The target is a DUF6953 family protein from Enterobacterales.

Target sequence: MPTIDDVAEWMKSELDKSNRLYQETTVYKIKPLFGEVFVYTNANGNFSIDKKVLNKFKKLTGDYVIWE

Starting nanobody, numbered sequentially along its chain: QVQLQESGGGLVQAGGSLRLSCAASGNTFSSYLFGWYRQAPGKERELVASITSDGRTIYADSVKGRFTISRDNAKNTVYLQMNSLKPEDTAVYYCAAVRSSNSFRRVPAANVYDYWGQGTQVTVSS

The predicted pose of the binder on its target:
Amino acid sequence: MPTIDDVAEWMKSELDKSNRLYQETTVYKIKPLFGEVFVYTNANGNFSIDKKVLNKFKKLTGDYVIWE
Amino acid sequence: QVQLQESGGGLVQAGGSLRLSCAASGNTFSSYLFGWYRQAPGKERELVASITSDGRTIYADSVKGRFTISRDNAKNTVYLQMNSLKPEDTAVYYCAAVRSSNSFRRVPAANVYDYWGQGTQVTVSS
């Protein structure tokens, strides 16, 4: 069964390839690879990455990664 | 969609100061992130400083405490104030920009910026 750590490590590996991760396209990849439990629909009606996954991802990548 | 033009480079003695400007033409300056990069001969382009659309900043360790990045949305200009200049700061300095796009970016990497200026030379003599 995929874990929070599995998804976060995969996100780090994807970031390492191109130094940029777009949330929308990343969500589309997470669903088939790991399952829909790792995404949710936010208040604006858009799919977003699970907050526990994001928290782990931020710990793995440190201070040099900016969200905007 | 945006064009960038650096200015303010030149020759300065060690310990001196320079202020670089990056004038941006085009619409929606306030929606862009900006960075200053530099490249010395025979070396790879490296991050100097970056600023988000809402004013958060990141600095390379080699310039912390000496350089300050800022932006003036009313003038569509990004600045790099360089104090206590050293000969190892000698390089061509480039302004870079990317539109805010709901993404994570590893800021030291130059490939996360889509628009680049032509560069301005800074030479620090000993």

All structures and outcomes here were computed rather than measured, so every statement about binding is a prediction.

The first trial made the replacements Ser53His/Ala109His in the starting nanobody, which served as the template. Ser53, in CDR2, had hydrogen-bonded to the target's Glu68, and Ala109, in CDR3, had rested against the target's Asn19. The pair came out far behind in the prediction. The variant could not be placed reliably on the target, so its contacts were unknown. Histidine may have been too bulky for either site, but the two effects could not be separated.

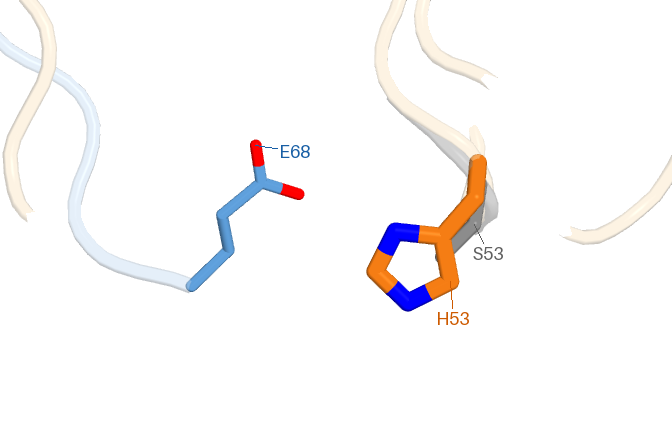
Ser53His is shown beside the target's Glu68, with the old side chain in gray, the new one in orange and target residues in blue. In every panel, a dashed line is a polar contact in that particular model; the discussion ignores those that don't recur across predictions.

The second trial introduced Asn102Ile/Arg105Gly in CDR3. Asn102 had made backbone hydrogen bonds with the target's Gln23 and Glu68 and touched its Trp67. Arg105 had bonded to the backbone of the target's Ile66 and Glu68, while lying near the like-charged Arg20. This combination was predicted to be strongly deleterious, and again no trustworthy binding geometry emerged. Flexible glycine or branched isoleucine might have unsettled a loop that paired with the target through its main chain.

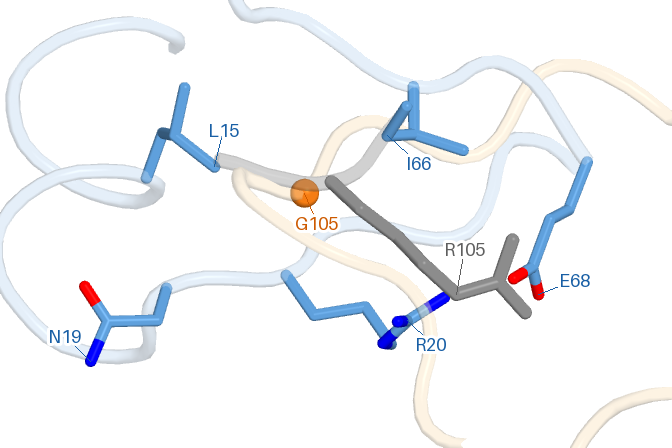
Arg105Gly is shown with the target's Leu15, Asn19, Arg20, Ile66 and Glu68.

Arg106Asn/Pro108Arg, also in CDR3, followed. Arg106 had formed a salt bridge with the target's Asp16, hydrogen-bonded to its Asn19 and packed against Leu15, Asn19 and Val65. Pro108 had lain on the target's Tyr64. The variant came out ahead in the prediction and became the template. Asn106 kept the bonds to Asn19 but gave up the salt bridge, while Arg108 still contacted Tyr64, now joined by the binder's Val107. The salt bridge was apparently dispensable, although neither replacement could be credited alone.

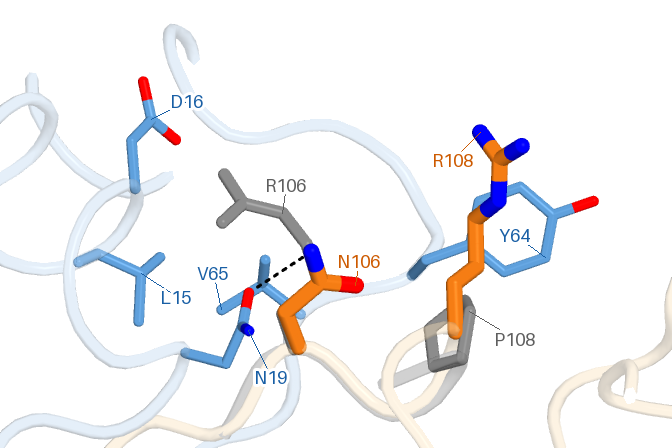
Arg106Asn/Pro108Arg is shown with the target's Leu15, Asp16, Asn19, Tyr64 and Val65.

The fourth trial was Phe104Tyr. This CDR3 phenylalanine had sat in a hydrophobic pocket formed by the target's Leu21, Leu54, Phe57, Val65 and Trp67, with its backbone bonded to Leu21. The replacement was predicted to be neutral, and the template was unchanged. Tyrosine kept the backbone bond and the packing with Phe57, Val65 and Trp67, but lost side-chain contact with both leucines. The aromatic ring probably preserved what mattered, with the hydroxyl offering no net advantage.

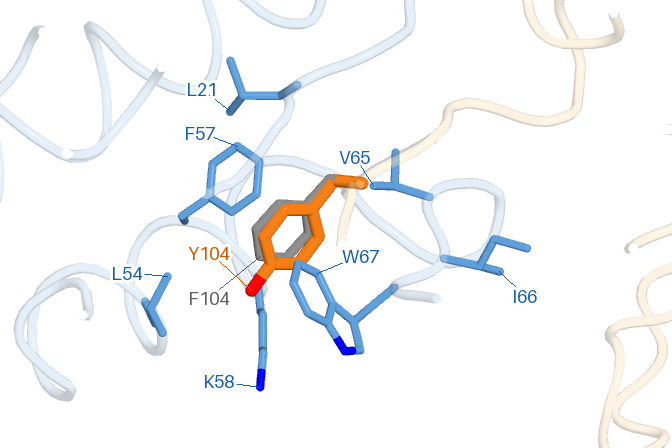
Phe104Tyr is shown among the target's Leu21, Leu54, Phe57, Lys58, Val65, Ile66 and Trp67.

Phe104Met exchanged the same pocket-bound ring for a flexible hydrophobic chain. The prediction put it far behind the template. Methionine reached the target's Met11 and Gln23 and still touched Leu21, Phe57 and Trp67, but left Leu54 and Val65. Hydrophobicity alone seemed insufficient, perhaps because a flat, rigid ring fitted better against the pocket's own aromatic residues.

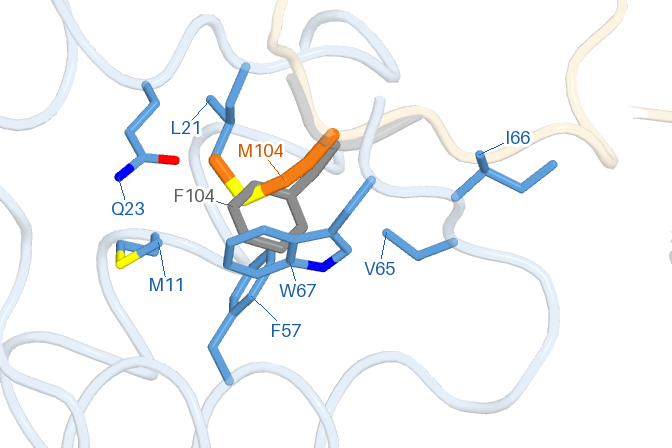
Phe104Met is shown among the target's Met11, Leu21, Gln23, Phe57, Val65, Ile66 and Trp67.

Next came Asn106Val, at a residue that had packed against the target's Asn19 and bonded to it through both backbone and side chain. It was predicted to be highly deleterious. Valine retained the backbone bond and added contact with the target's Leu15, but could make no side-chain hydrogen bond, and the binder's Phe104 stopped packing against the target's Leu21. Valine branches at the beta carbon, right beside the main chain, which may have disturbed the loop's fit.

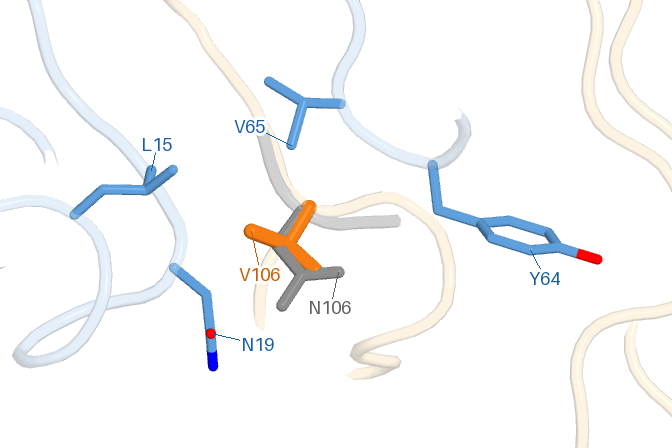
Asn106Val is shown with the target's Leu15, Asn19, Tyr64 and Val65.

The seventh trial made Ser103Lys in CDR3, where serine had touched the target's Tyr22 and paired its backbone with Glu68. The variant fell far behind in the prediction. Lysine kept those contacts and added a hydrogen bond to Tyr22, but also lay against the target's Arg20, which lost its bond to the backbone of the binder's Val112. Crowding and repulsion between positive charges probably outweighed the new bond.

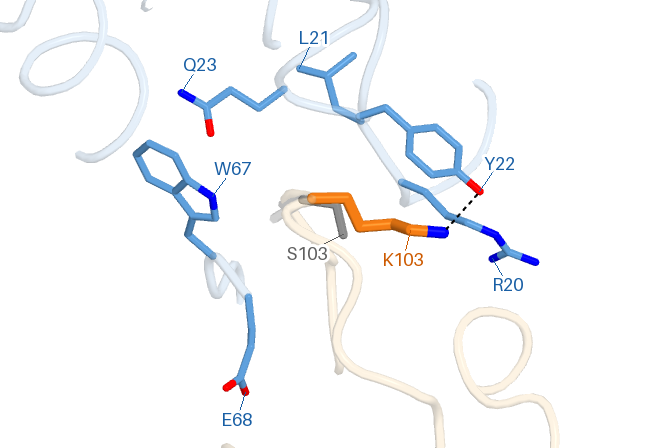
Ser103Lys is shown with the target's Arg20, Leu21, Tyr22, Gln23, Trp67 and Glu68.

Phe104Trp enlarged the ring that had packed against the target's Leu21, Leu54, Phe57, Val65 and Trp67. This replacement was predicted to be beneficial and was carried into the template. Tryptophan held all of those contacts and extended to the target's Met11 and Gln23. It thus combined the reach of methionine with the aromatic character of phenylalanine, and likely filled the pocket more completely than either.

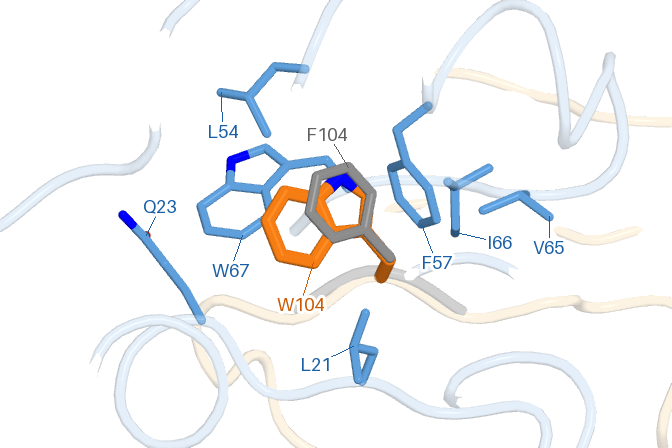
Phe104Trp is shown among the target's Leu21, Gln23, Leu54, Phe57, Val65, Ile66 and Trp67.

The ninth trial paired Trp104Phe/Val112Asn. Trp104 had spanned the pocket, while Val112, later in CDR3, had packed against the target's Asn19 and bonded to Arg20 through its backbone. The variant came out far behind in the prediction. Phe104 fell short of the target's Met11, Gln23 and Val65, and Asn112 kept the backbone bond but not the packing. The smaller ring plausibly explained part of the loss, and the polar residue at 112 may have added to it.

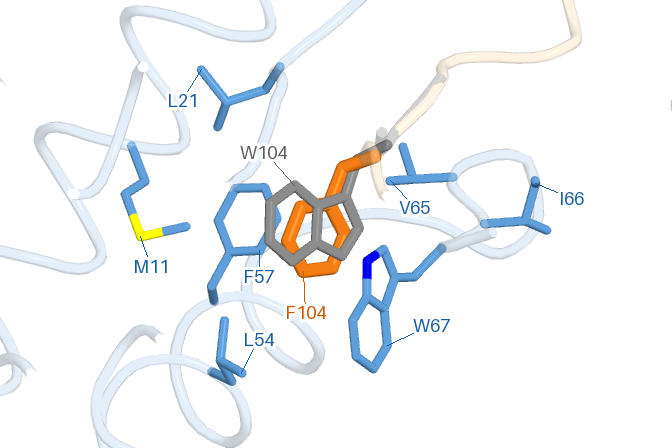
Trp104Phe is shown among the target's Met11, Leu21, Leu54, Phe57, Val65, Ile66 and Trp67.

Val98Pro altered a residue near the base of CDR3 that had only grazed the target's Arg20. The change was predicted to be deleterious. Proline made equally little contact, but the binder's Leu33 and Ser100 no longer packed against the target's Glu68, and its Arg56 lost a bond to the target's Trp67. The effect was probably indirect, since proline restricts the backbone and could have shifted the loops.

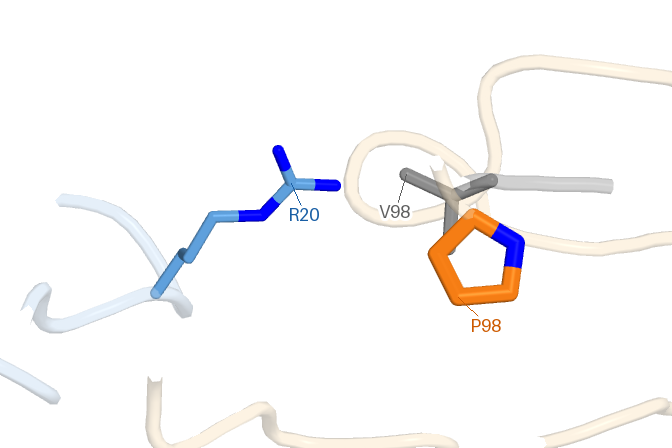
Val98Pro is shown near the target's Arg20.

The eleventh trial was Arg56Asn in CDR2. Arginine had formed a salt bridge with the target's Glu68 and a hydrogen bond to the backbone of its Trp67. The prediction placed this variant behind the template. Asparagine made no lasting contact with the target, presumably because it lacked both the reach and the charge.

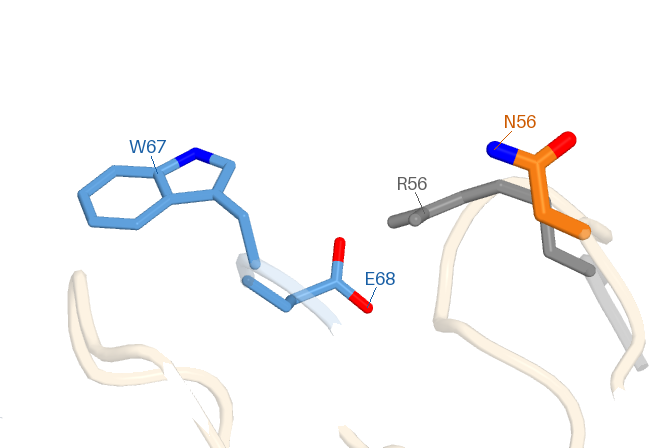
Arg56Asn is shown with the target's Trp67 and Glu68.

Asn106Thr followed. In this template, Asn106 had paired its backbone with the target's Asn19 and packed against Asn19 and Val65. The replacement was predicted to be strongly deleterious. Threonine kept the Asn19 contacts and lost only Val65, which seemed too little to explain so large an effect. Threonine is polar but shares valine's beta branch, whereas arginine and asparagine have none, so shape was the likelier problem.

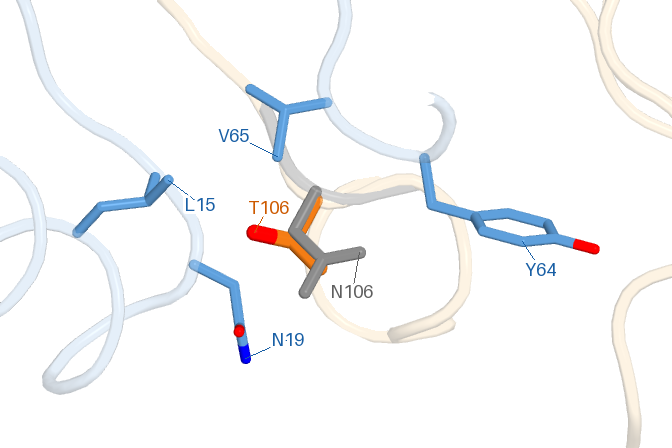
Asn106Thr is shown with the target's Leu15, Asn19, Tyr64 and Val65.

The thirteenth trial combined Trp104Met/Arg108Asp, changing the residue that had filled the pocket and one that had lain against the target's Tyr64. It came out far behind in the prediction. Met104 lost the target's Gln23, Leu54 and Val65. Asp108 still touched Tyr64, although the binder's Tyr59 lost its backbone bond to that residue. Methionine had already fared poorly on its own, so the result said little about aspartate at 108.

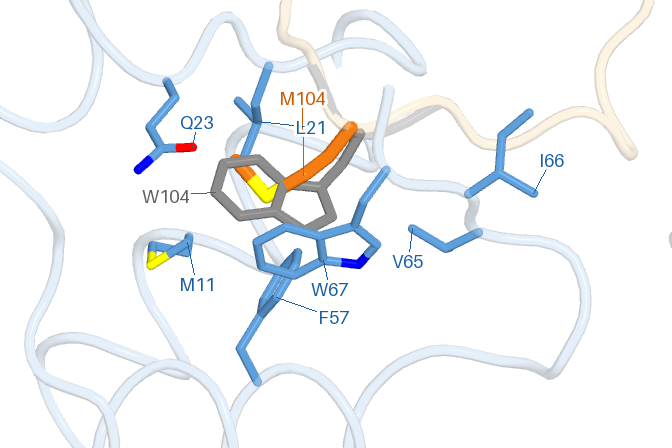
Trp104Met is shown among the target's Met11, Leu21, Gln23, Phe57, Val65, Ile66 and Trp67.

Arg108Trp then changed only the arginine resting on the target's Tyr64. It was predicted to be deleterious. Tryptophan also packed against Tyr64, but the binder's framework Leu47 and its CDR2 residues Ile58 and Tyr59 all lost their contacts with that tyrosine. The bulky double ring may have pushed Tyr64 away from these partners.

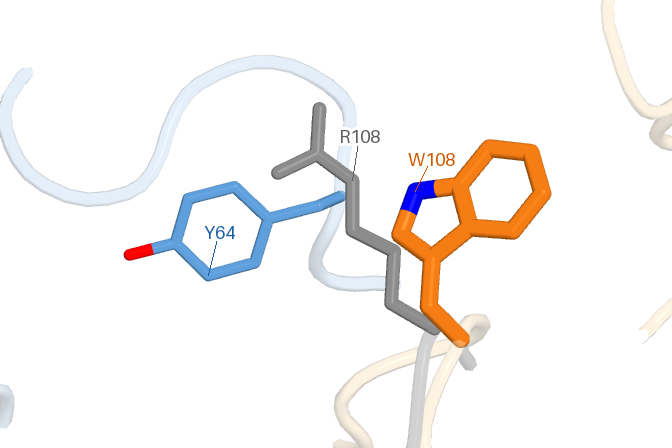
Arg108Trp is shown against the target's Tyr64.

The fifteenth trial made Arg105Leu. Arg105 had paired its backbone with the target's Ile66 while holding a positive charge close to the target's Arg20. The variant came out ahead in the prediction and became the template. Leucine kept the backbone pairing and packed against the target's Arg20 and Glu68. Replacing a repulsion with nonpolar contact probably helped, even though Arg20 lost its salt bridge with the binder's Asp114 and its bond to the backbone of Asn111.

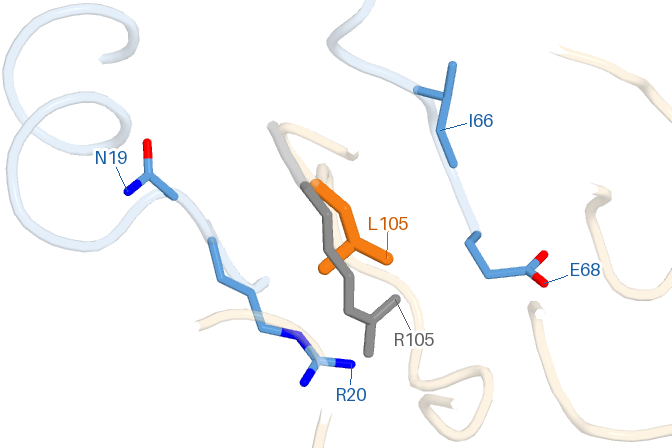
Arg105Leu is shown with the target's Asn19, Arg20, Ile66 and Glu68.

Trp104Phe/Asn111Ser came next. Trp104 had by then also reached the target's Ile49, and Asn111, in CDR3, had hydrogen-bonded to the target's Asn19 and to the backbone of Ser18. The pair was predicted to be deleterious. Phe104 lost the target's Met11, Gln23 and Ile49, while Ser111 merely brushed Asn19. The smaller ring could have accounted for the decline, leaving the value of the Asn111 bonds uncertain.

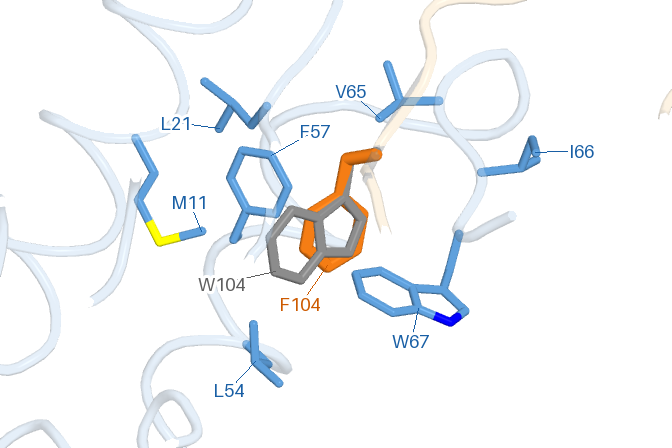
Trp104Phe is shown with the target's Met11, Leu21, Leu54, Phe57, Val65, Ile66 and Trp67.

The seventeenth trial was Ser53Asp, where serine had hydrogen-bonded to the target's Glu68 through both backbone and side chain. This variant came out behind in the prediction. Aspartate held no stable contact with the target. Its carboxylate could not donate a hydrogen bond as the hydroxyl could, and probably repelled Glu68, which already lay close to the binder's Asp54.

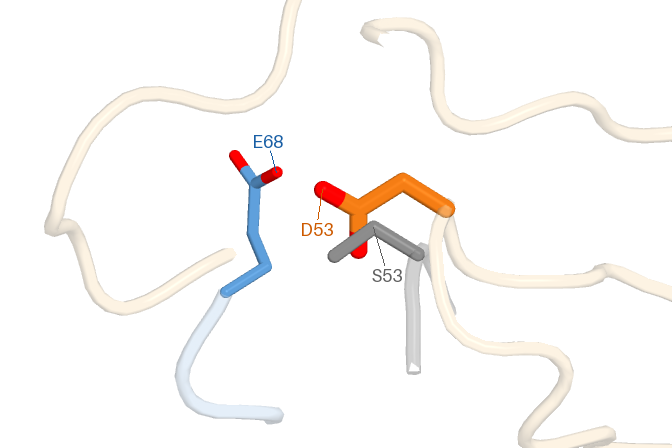
Ser53Asp is shown beside the target's Glu68.

The best design overall carried Phe104Trp/Arg105Leu/Arg106Asn/Pro108Arg. In the prediction it came out far ahead of the starting nanobody, with a confidently modelled interface.

Final sequence: QVQLQESGGGLVQAGGSLRLSCAASGNTFSSYLFGWYRQAPGKERELVASITSDGRTIYADSVKGRFTISRDNAKNTVYLQMNSLKPEDTAVYYCAAVRSSNSWLNVRAANVYDYWGQGTQVTVSS

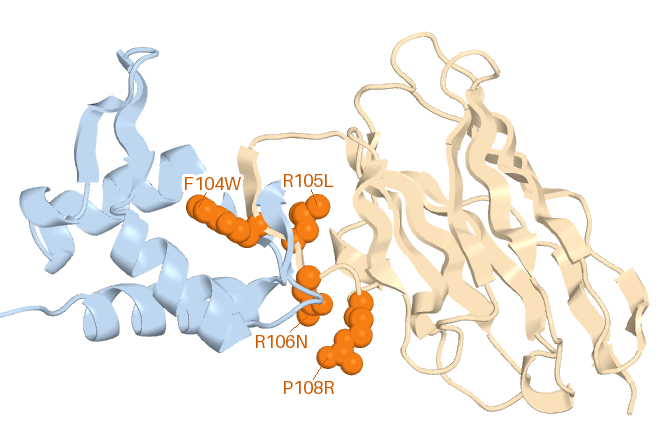
The final complex is shown with the target in pale blue, the binder in pale orange and the side chains that differ from the start as orange spheres.

Against this target, the predictions favored a CDR3 whose residues 101 to 107 paired through their backbone with the target's strands and adjoining loops, around Asn19 to Gln23 and Tyr64 to Glu68. The anchor was binder position 104, which needed an aromatic side chain, preferably tryptophan, in the target pocket lined by Met11, Leu21, Leu54, Phe57 and Trp67. Near the target's Arg20, the predictions preferred leucine at binder position 105 and serine at 103 to positively charged residues. Asparagine suited position 106 against the target's Asn19, and arginine at 108 left room for other binder residues to meet the target's Tyr64. In CDR2, serine at 53 and arginine at 56 suited the target's Trp67 and Glu68. The binder choices to avoid, by these predictions, were methionine at 104, beta-branched residues at 106, lysine at 103, tryptophan at 108, proline at 98, a short neutral side chain at 56 and a negative charge at 53.